Designing a helical minibinder against a DUF2141 protein

A surface that mixes aromatic rings with charged side chains poses a double problem: a binder must cover the rings without stranding the charges away from water. The site considered here, formed mostly by loops and strands of a DUF2141 domain-containing protein from Bacteroidota, is such a surface. The binder has 77 residues and three helices.

Target sequence: MKIIHSLFLIIFLSVNGFAQKMIATPIGQPQIVYSENGIIVSSQLTECQNLDRDEKMTYNILTLTNNNNVPATLKMRQDSYYNDKCYTCENDEYTFTFNLGASESKQGSCYGDTNPALSVFHSMKDGYYKEVLTDLKMNIVRLN

Starting binder: MSAEEIIREHREPFREVVRSVFEDNGYEPPSDEELDAILEKYADIIKHFYGIGEDIGVAAGFAMMRQFLNRKLAEAQ

All structures and effects come from a prediction model and its assessment of the interface, and none is confirmed by experiment. Each candidate carries one mutation in the binder and is compared with the parent sequence, meaning the best design up to that point.

What does A60W do in helix 3?

Prediction: It ranks far worse and is discarded. Binder Ala60 rests against target Phe121, whereas with tryptophan the model cannot place the binder reliably. The likely reason is that a space suited to a methyl group cannot hold an indole ring.

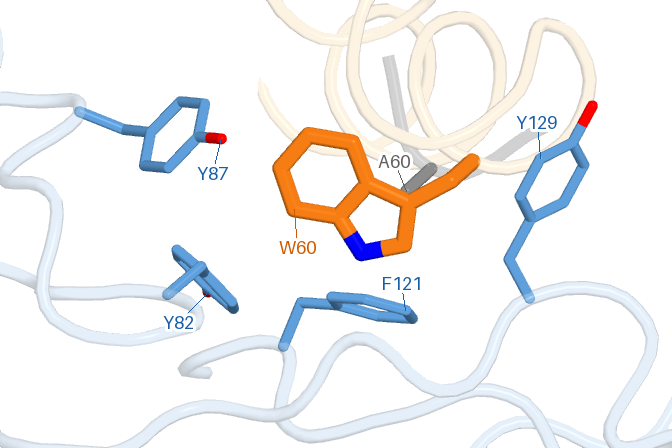
A60W near target Tyr82, Tyr87, Phe121 and Tyr129, with the old side chain gray, the new one orange and target residues blue. These views use one predicted model apiece and draw its polar contacts as dashes; the text goes by what most predictions agree on, which may be fewer bonds.

How does I45M, in helix 2, compare?

Prediction: It is far superior by the score and becomes the parent sequence. Binder Ile45 lies against target Glu93; methionine keeps that contact and also reaches target Tyr94. Its longer, unbranched chain probably lets it settle against the aromatic ring, a good partner for a sulfur-containing side chain.

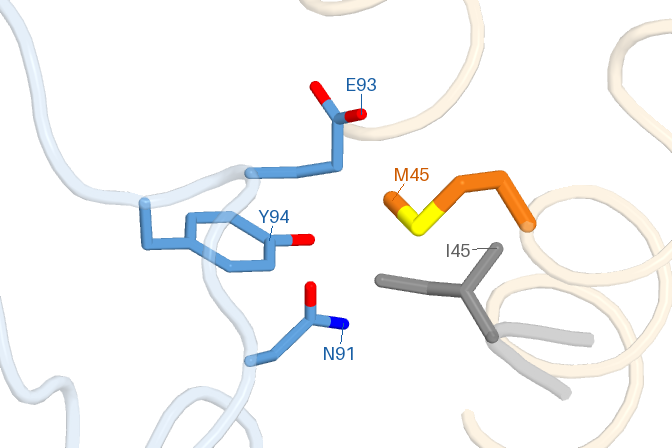
I45M with target Asn91, Glu93 and Tyr94.

What follows from E23Q in helix 1?

Prediction: The ranking is essentially unchanged, and the parent stays. Neither glutamate nor glutamine makes a lasting contact with the target. Although the binder shifts its position, this charge appears to matter little.

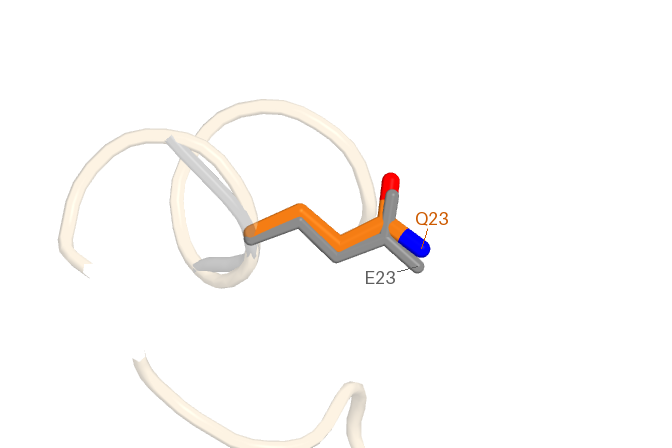
E23Q, with the old binder laid onto the new pose and no target residue near enough to draw.

How does V58P fare at the start of helix 3?

Prediction: The mutation is expected to enhance affinity and is carried forward. Binder Val58 has no consistent partner, but proline meets the ring of target Tyr129. The binder moves, and its Gln67 loses packing against target Ser119. Proline suits the first turn of a helix and stacks well on aromatic rings, so either property may contribute.

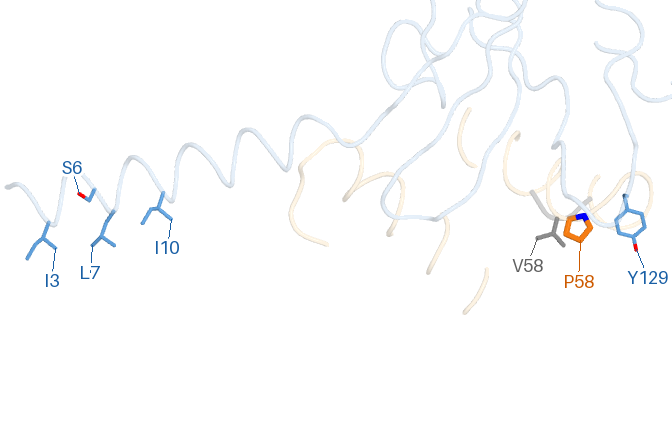
V58P with target Ile3, Ser6, Leu7, Ile10 and Tyr129.

What happens with A60E in helix 3?

Prediction: This candidate is far inferior by the score and is dropped. The alanine contact with target Phe121 gives way to a complex with no dependable arrangement. Glutamate and tryptophan differ in chemistry but both outsize alanine, which points to limited room; burying a charge may add to the cost.

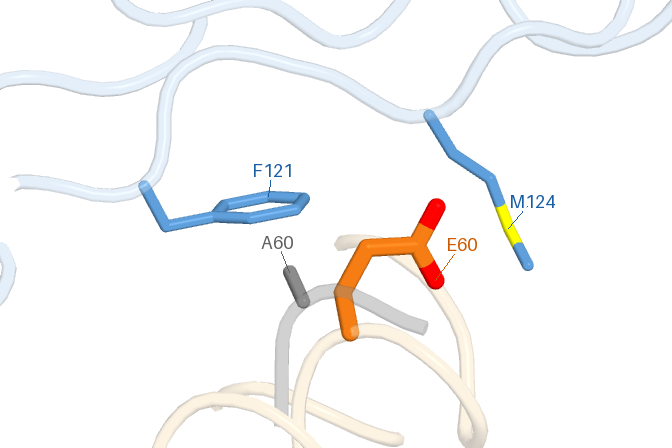
A60E beside target Phe121 and Met124.

What is the effect of G53A in helix 2?

Prediction: It ranks better and joins the parent sequence. Neither residue holds a contact with the target, so the interface offers no direct explanation. Alanine favors helices more than glycine does and may steady the binder itself.

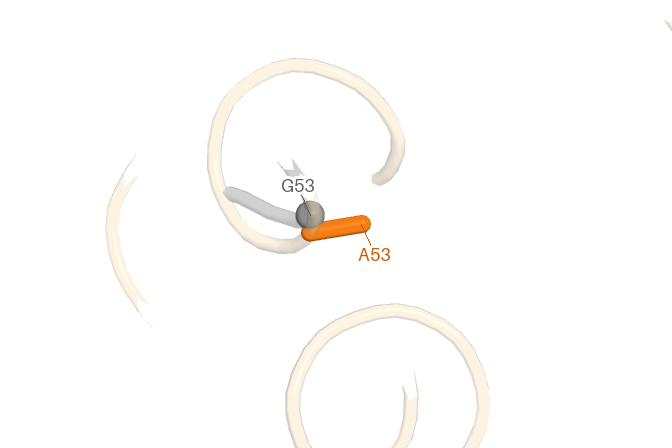
G53A, with no target residue close enough to be drawn.

Where does R66V, in helix 3, leave the design?

Prediction: It is level with the parent, which is retained. Binder Arg66 forms a salt bridge with target Glu55 but also sits near the positive target Arg53. Valine gives up both and only grazes target Tyr111, while binder Asp24 gains contact with target Gly17. The lost attraction and relieved repulsion may cancel.

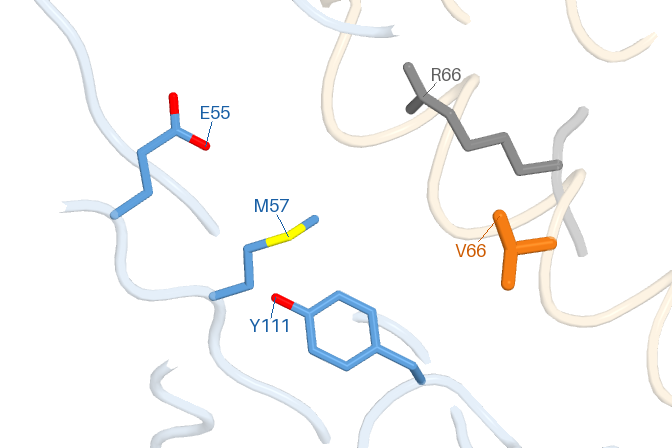
R66V with target Glu55, Met57 and Tyr111.

What does K72Y bring to helix 3?

Prediction: A large reduction in affinity is expected, so Lys72 stays. This binder lysine pairs with the carboxylate of target Glu93, whereas tyrosine finds no regular partner and the binder shifts. A new hydrogen bond from binder Asp55 to target Tyr87 does not compensate, suggesting that the salt bridge is valuable.

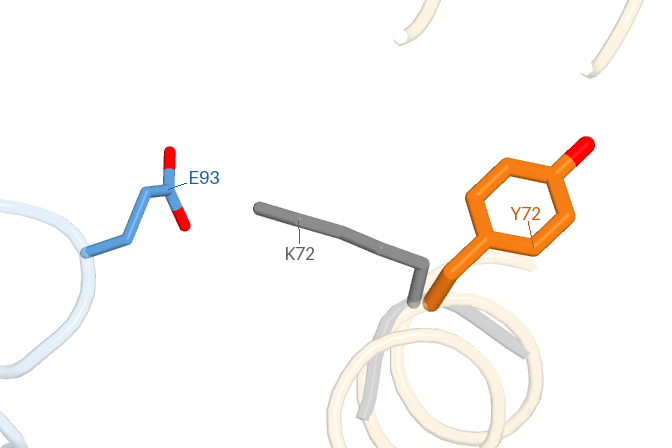
K72Y and target Glu93.

How does G57P fare in the loop between helices 2 and 3?

Prediction: It ranks far worse and is set aside. Binder Gly57 only brushes target Tyr129 and Glu131, yet with proline the binding mode becomes uncertain. The turn probably needs backbone angles that glycine allows and proline forbids, even though proline is welcome one position later.

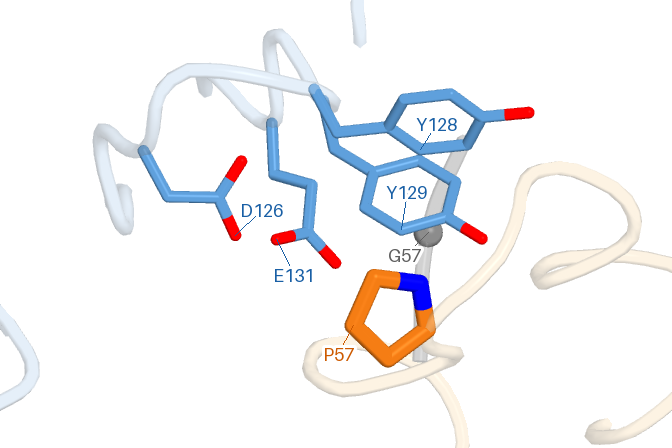
G57P laid onto the earlier design's pose, with target Asp126, Tyr128, Tyr129 and Glu131.

What comes of F68S in helix 3?

Prediction: By the score it is far inferior, and the parent stands. Binder Phe68 leans on target Glu93, which serine hardly reaches. Binder Met45 also loses target Glu93 and Tyr94, and binder His48 loses its hydrogen bond to Tyr94, though the Asp55 bond to target Tyr87 appears. Serine may simply be too short to cover this patch.

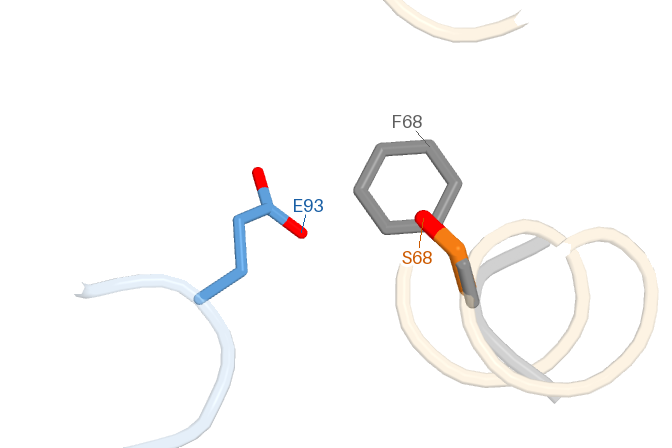
F68S next to target Glu93.

How does M64Q, in helix 3, rank?

Prediction: It ranks about the same and is not adopted. Binder Met64 nestles against target Tyr82 and Tyr94, and glutamine hydrogen-bonds to both instead. As the binder shifts, its Asn70 bonds to the backbone of target Gly112, and its Asp24 nears the like-charged target Asp113. Tyrosine offers both a ring and a hydroxyl, which may explain why either side chain serves.

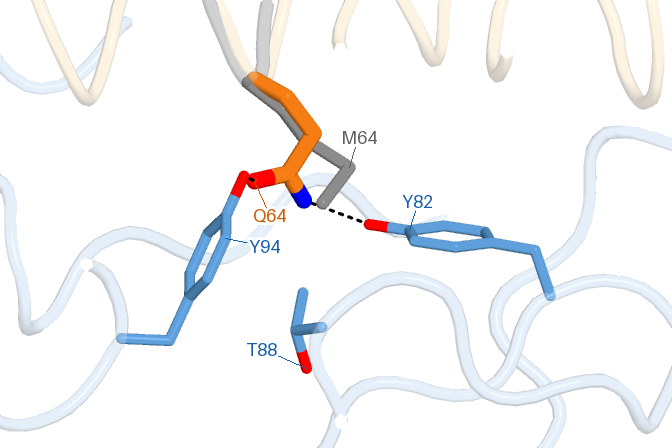
M64Q among target Tyr82, Thr88 and Tyr94.

What does Q67D change in helix 3?

Prediction: Little change in affinity is expected, and Gln67 remains. In this parent it lightly touches target Pro116 and Ser119; aspartate instead contacts and hydrogen-bonds to target Tyr59. Other contacts are gained and lost, including the loss of binder Pro58 against target Tyr129, and the exchanges seem to balance.

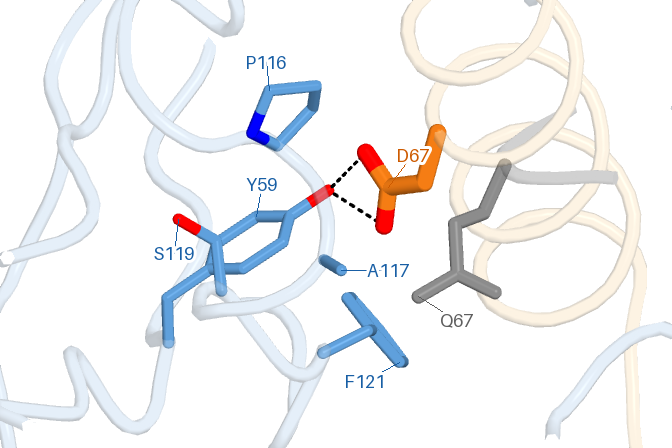
Q67D with target Tyr59, Pro116, Ala117, Ser119 and Phe121.

What is the result of N25R in helix 1?

Prediction: The candidate is comparable to the parent and goes no further. Binder Asn25 only skims target Asp113, and arginine does the same from a shifted pose. Opposite charges are available, but no salt bridge forms.

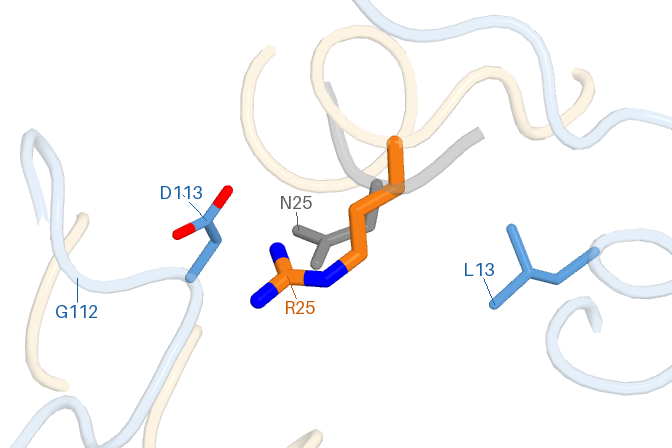
N25R, with the old binder laid onto the new pose, near target Leu13, Gly112 and Asp113.

How does N70D compare in helix 3?

Prediction: It is neither superior nor inferior by the score, so Asn70 stays. That binder residue hydrogen-bonds to the backbone of target Tyr111 and lies against Gly112 and Pro116. Aspartate keeps the packing but loses the bond, as expected without an amide donor. Gains elsewhere, binder Asp55 with target Tyr87 and binder Ala63 with target Tyr59, may offset this.

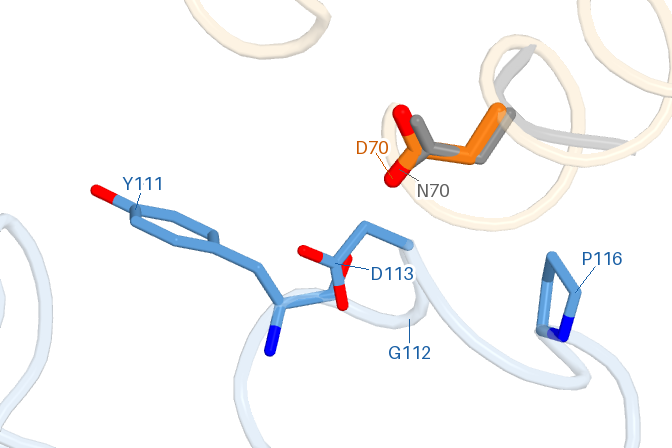
N70D with target Tyr111, Gly112, Asp113 and Pro116.

What happens with I52E in helix 2?

Prediction: It is expected to reduce affinity greatly and is rejected. Both side chains touch target Tyr87, but glutamate puts a charge where isoleucine offers hydrocarbon. The binder shifts, and its Met45 and His48 lose target Tyr94, despite new contacts with target Asn50, Lys85 and Asn91. The Tyr87 ring appears to prefer a nonpolar neighbor here.

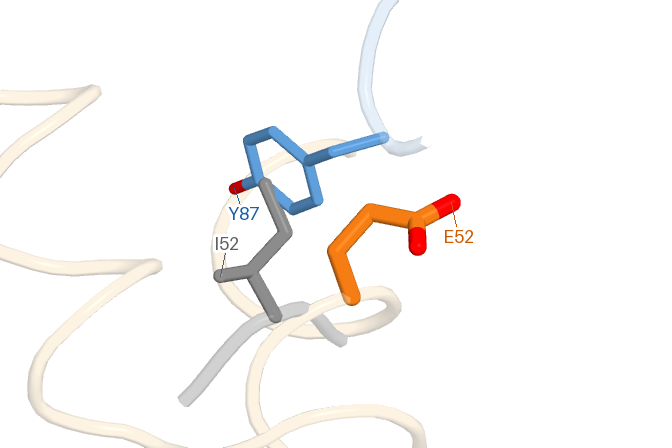
I52E beside target Tyr87.

What does N25D do in helix 1?

Prediction: The ranking holds steady, as does the parent. Aspartate brings a like charge close to target Asp113, while binder Arg66 gains a salt bridge to that residue and contact with target Tyr111. Binder Asn70 also bonds to the target Gly112 backbone. With either charge tolerated, position 25 seems peripheral.

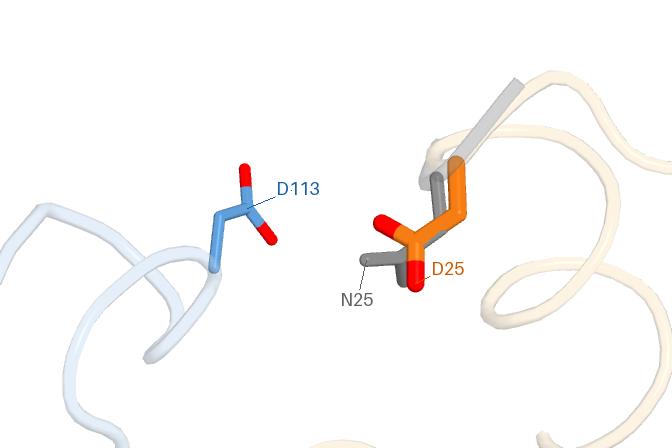
N25D and target Asp113.

How does I56V fare in helix 2?

Prediction: It is superior by the score and becomes the parent sequence. Like isoleucine, valine sits against target Tyr82, Tyr87 and Glu131, while binder Arg71 loses a hydrogen bond to the target Glu93 backbone. These contacts do not explain the gain, though one less carbon may ease a tight fit.

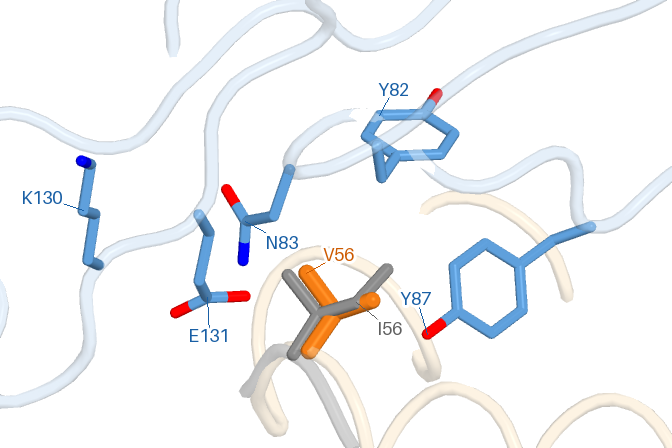
I56V with target Tyr82, Asn83, Tyr87, Lys130 and Glu131.

What follows from G51E in helix 2?

Prediction: No clear change in affinity is expected, and Gly51 is kept. Neither residue engages the target, although binder Arg71 regains its bond to the target Glu93 backbone. Replacing a helical glycine evidently does not always help.

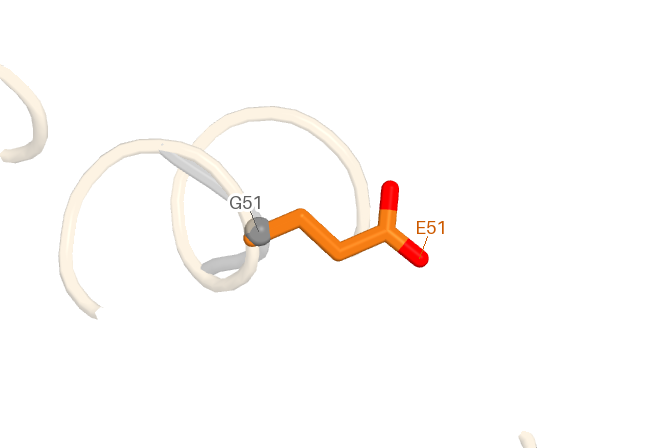
G51E, with no target residue within drawing range.

Where does F68K, in helix 3, rank?

Prediction: It ranks alongside the parent and is not taken up. Lysine preserves the phenylalanine's packing against target Glu93 and adds a salt bridge to it. Binder Met45 and His48 lose the same contacts as with F68S, so those losses alone cannot explain the serine result. What phenylalanine and lysine share, and serine lacks, is enough length to lie against Glu93.

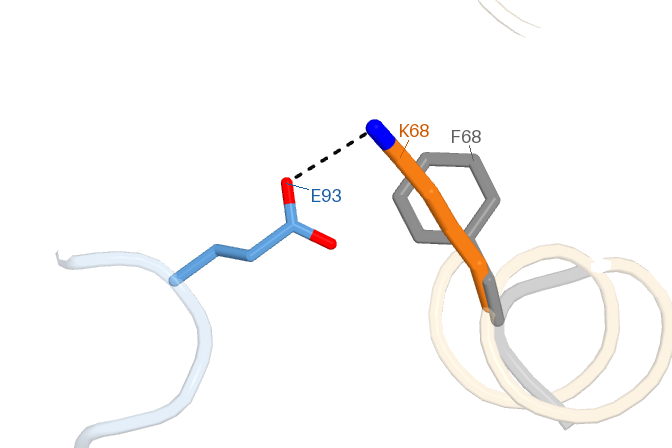
F68K with target Glu93.

The best design overall is I45M+G53A+I56V+V58P, which ranks far better than the start and has a confidently predicted interface.

Final binder: MSAEEIIREHREPFREVVRSVFEDNGYEPPSDEELDAILEKYADMIKHFYGIAEDVGPAAGFAMMRQFLNRKLAEAQ

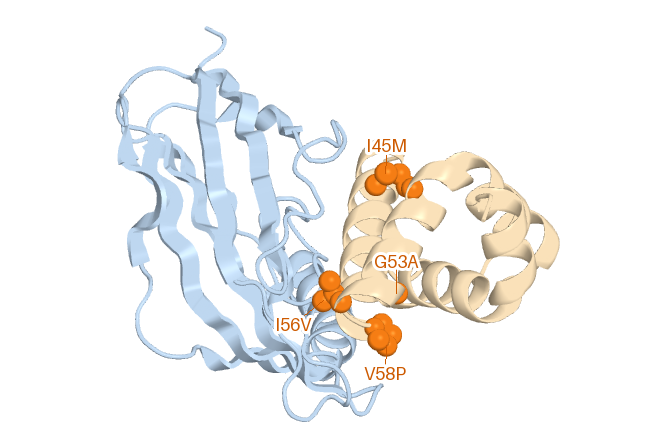
The final complex, with the target pale blue, the binder pale orange and side chains that differ from the start as orange spheres.

For this target, the predictions favor nonpolar side chains from helices 2 and 3 fitted closely to its aromatic rings. On the binder, that means methionine at 45 for target Tyr94, isoleucine at 52 for Tyr87, compact valine at 56 for Tyr82 and Tyr87, proline at 58 for Tyr129, and alanine at 60 for Phe121. Glycine at 57 and alanine at 53 probably support the binder's shape. Around target Glu93, they favor lysine at 72 and a long side chain, phenylalanine or lysine, at 68.

The modelled interface also includes salt bridges from binder Asp24, Asp55 and Arg71 to target Arg53, Lys85 and Glu93, respectively, and a hydrogen bond from binder His48 to target Tyr94, though these binder positions are untested. Binder positions 23, 25, 51, 64, 66, 67 and 70 tolerate the substitutions tried without clear benefit. The predictions argue against bulk or charge at 60, an acid at 52, proline at 57, a short side chain at 68 and giving up the positive charge at 72.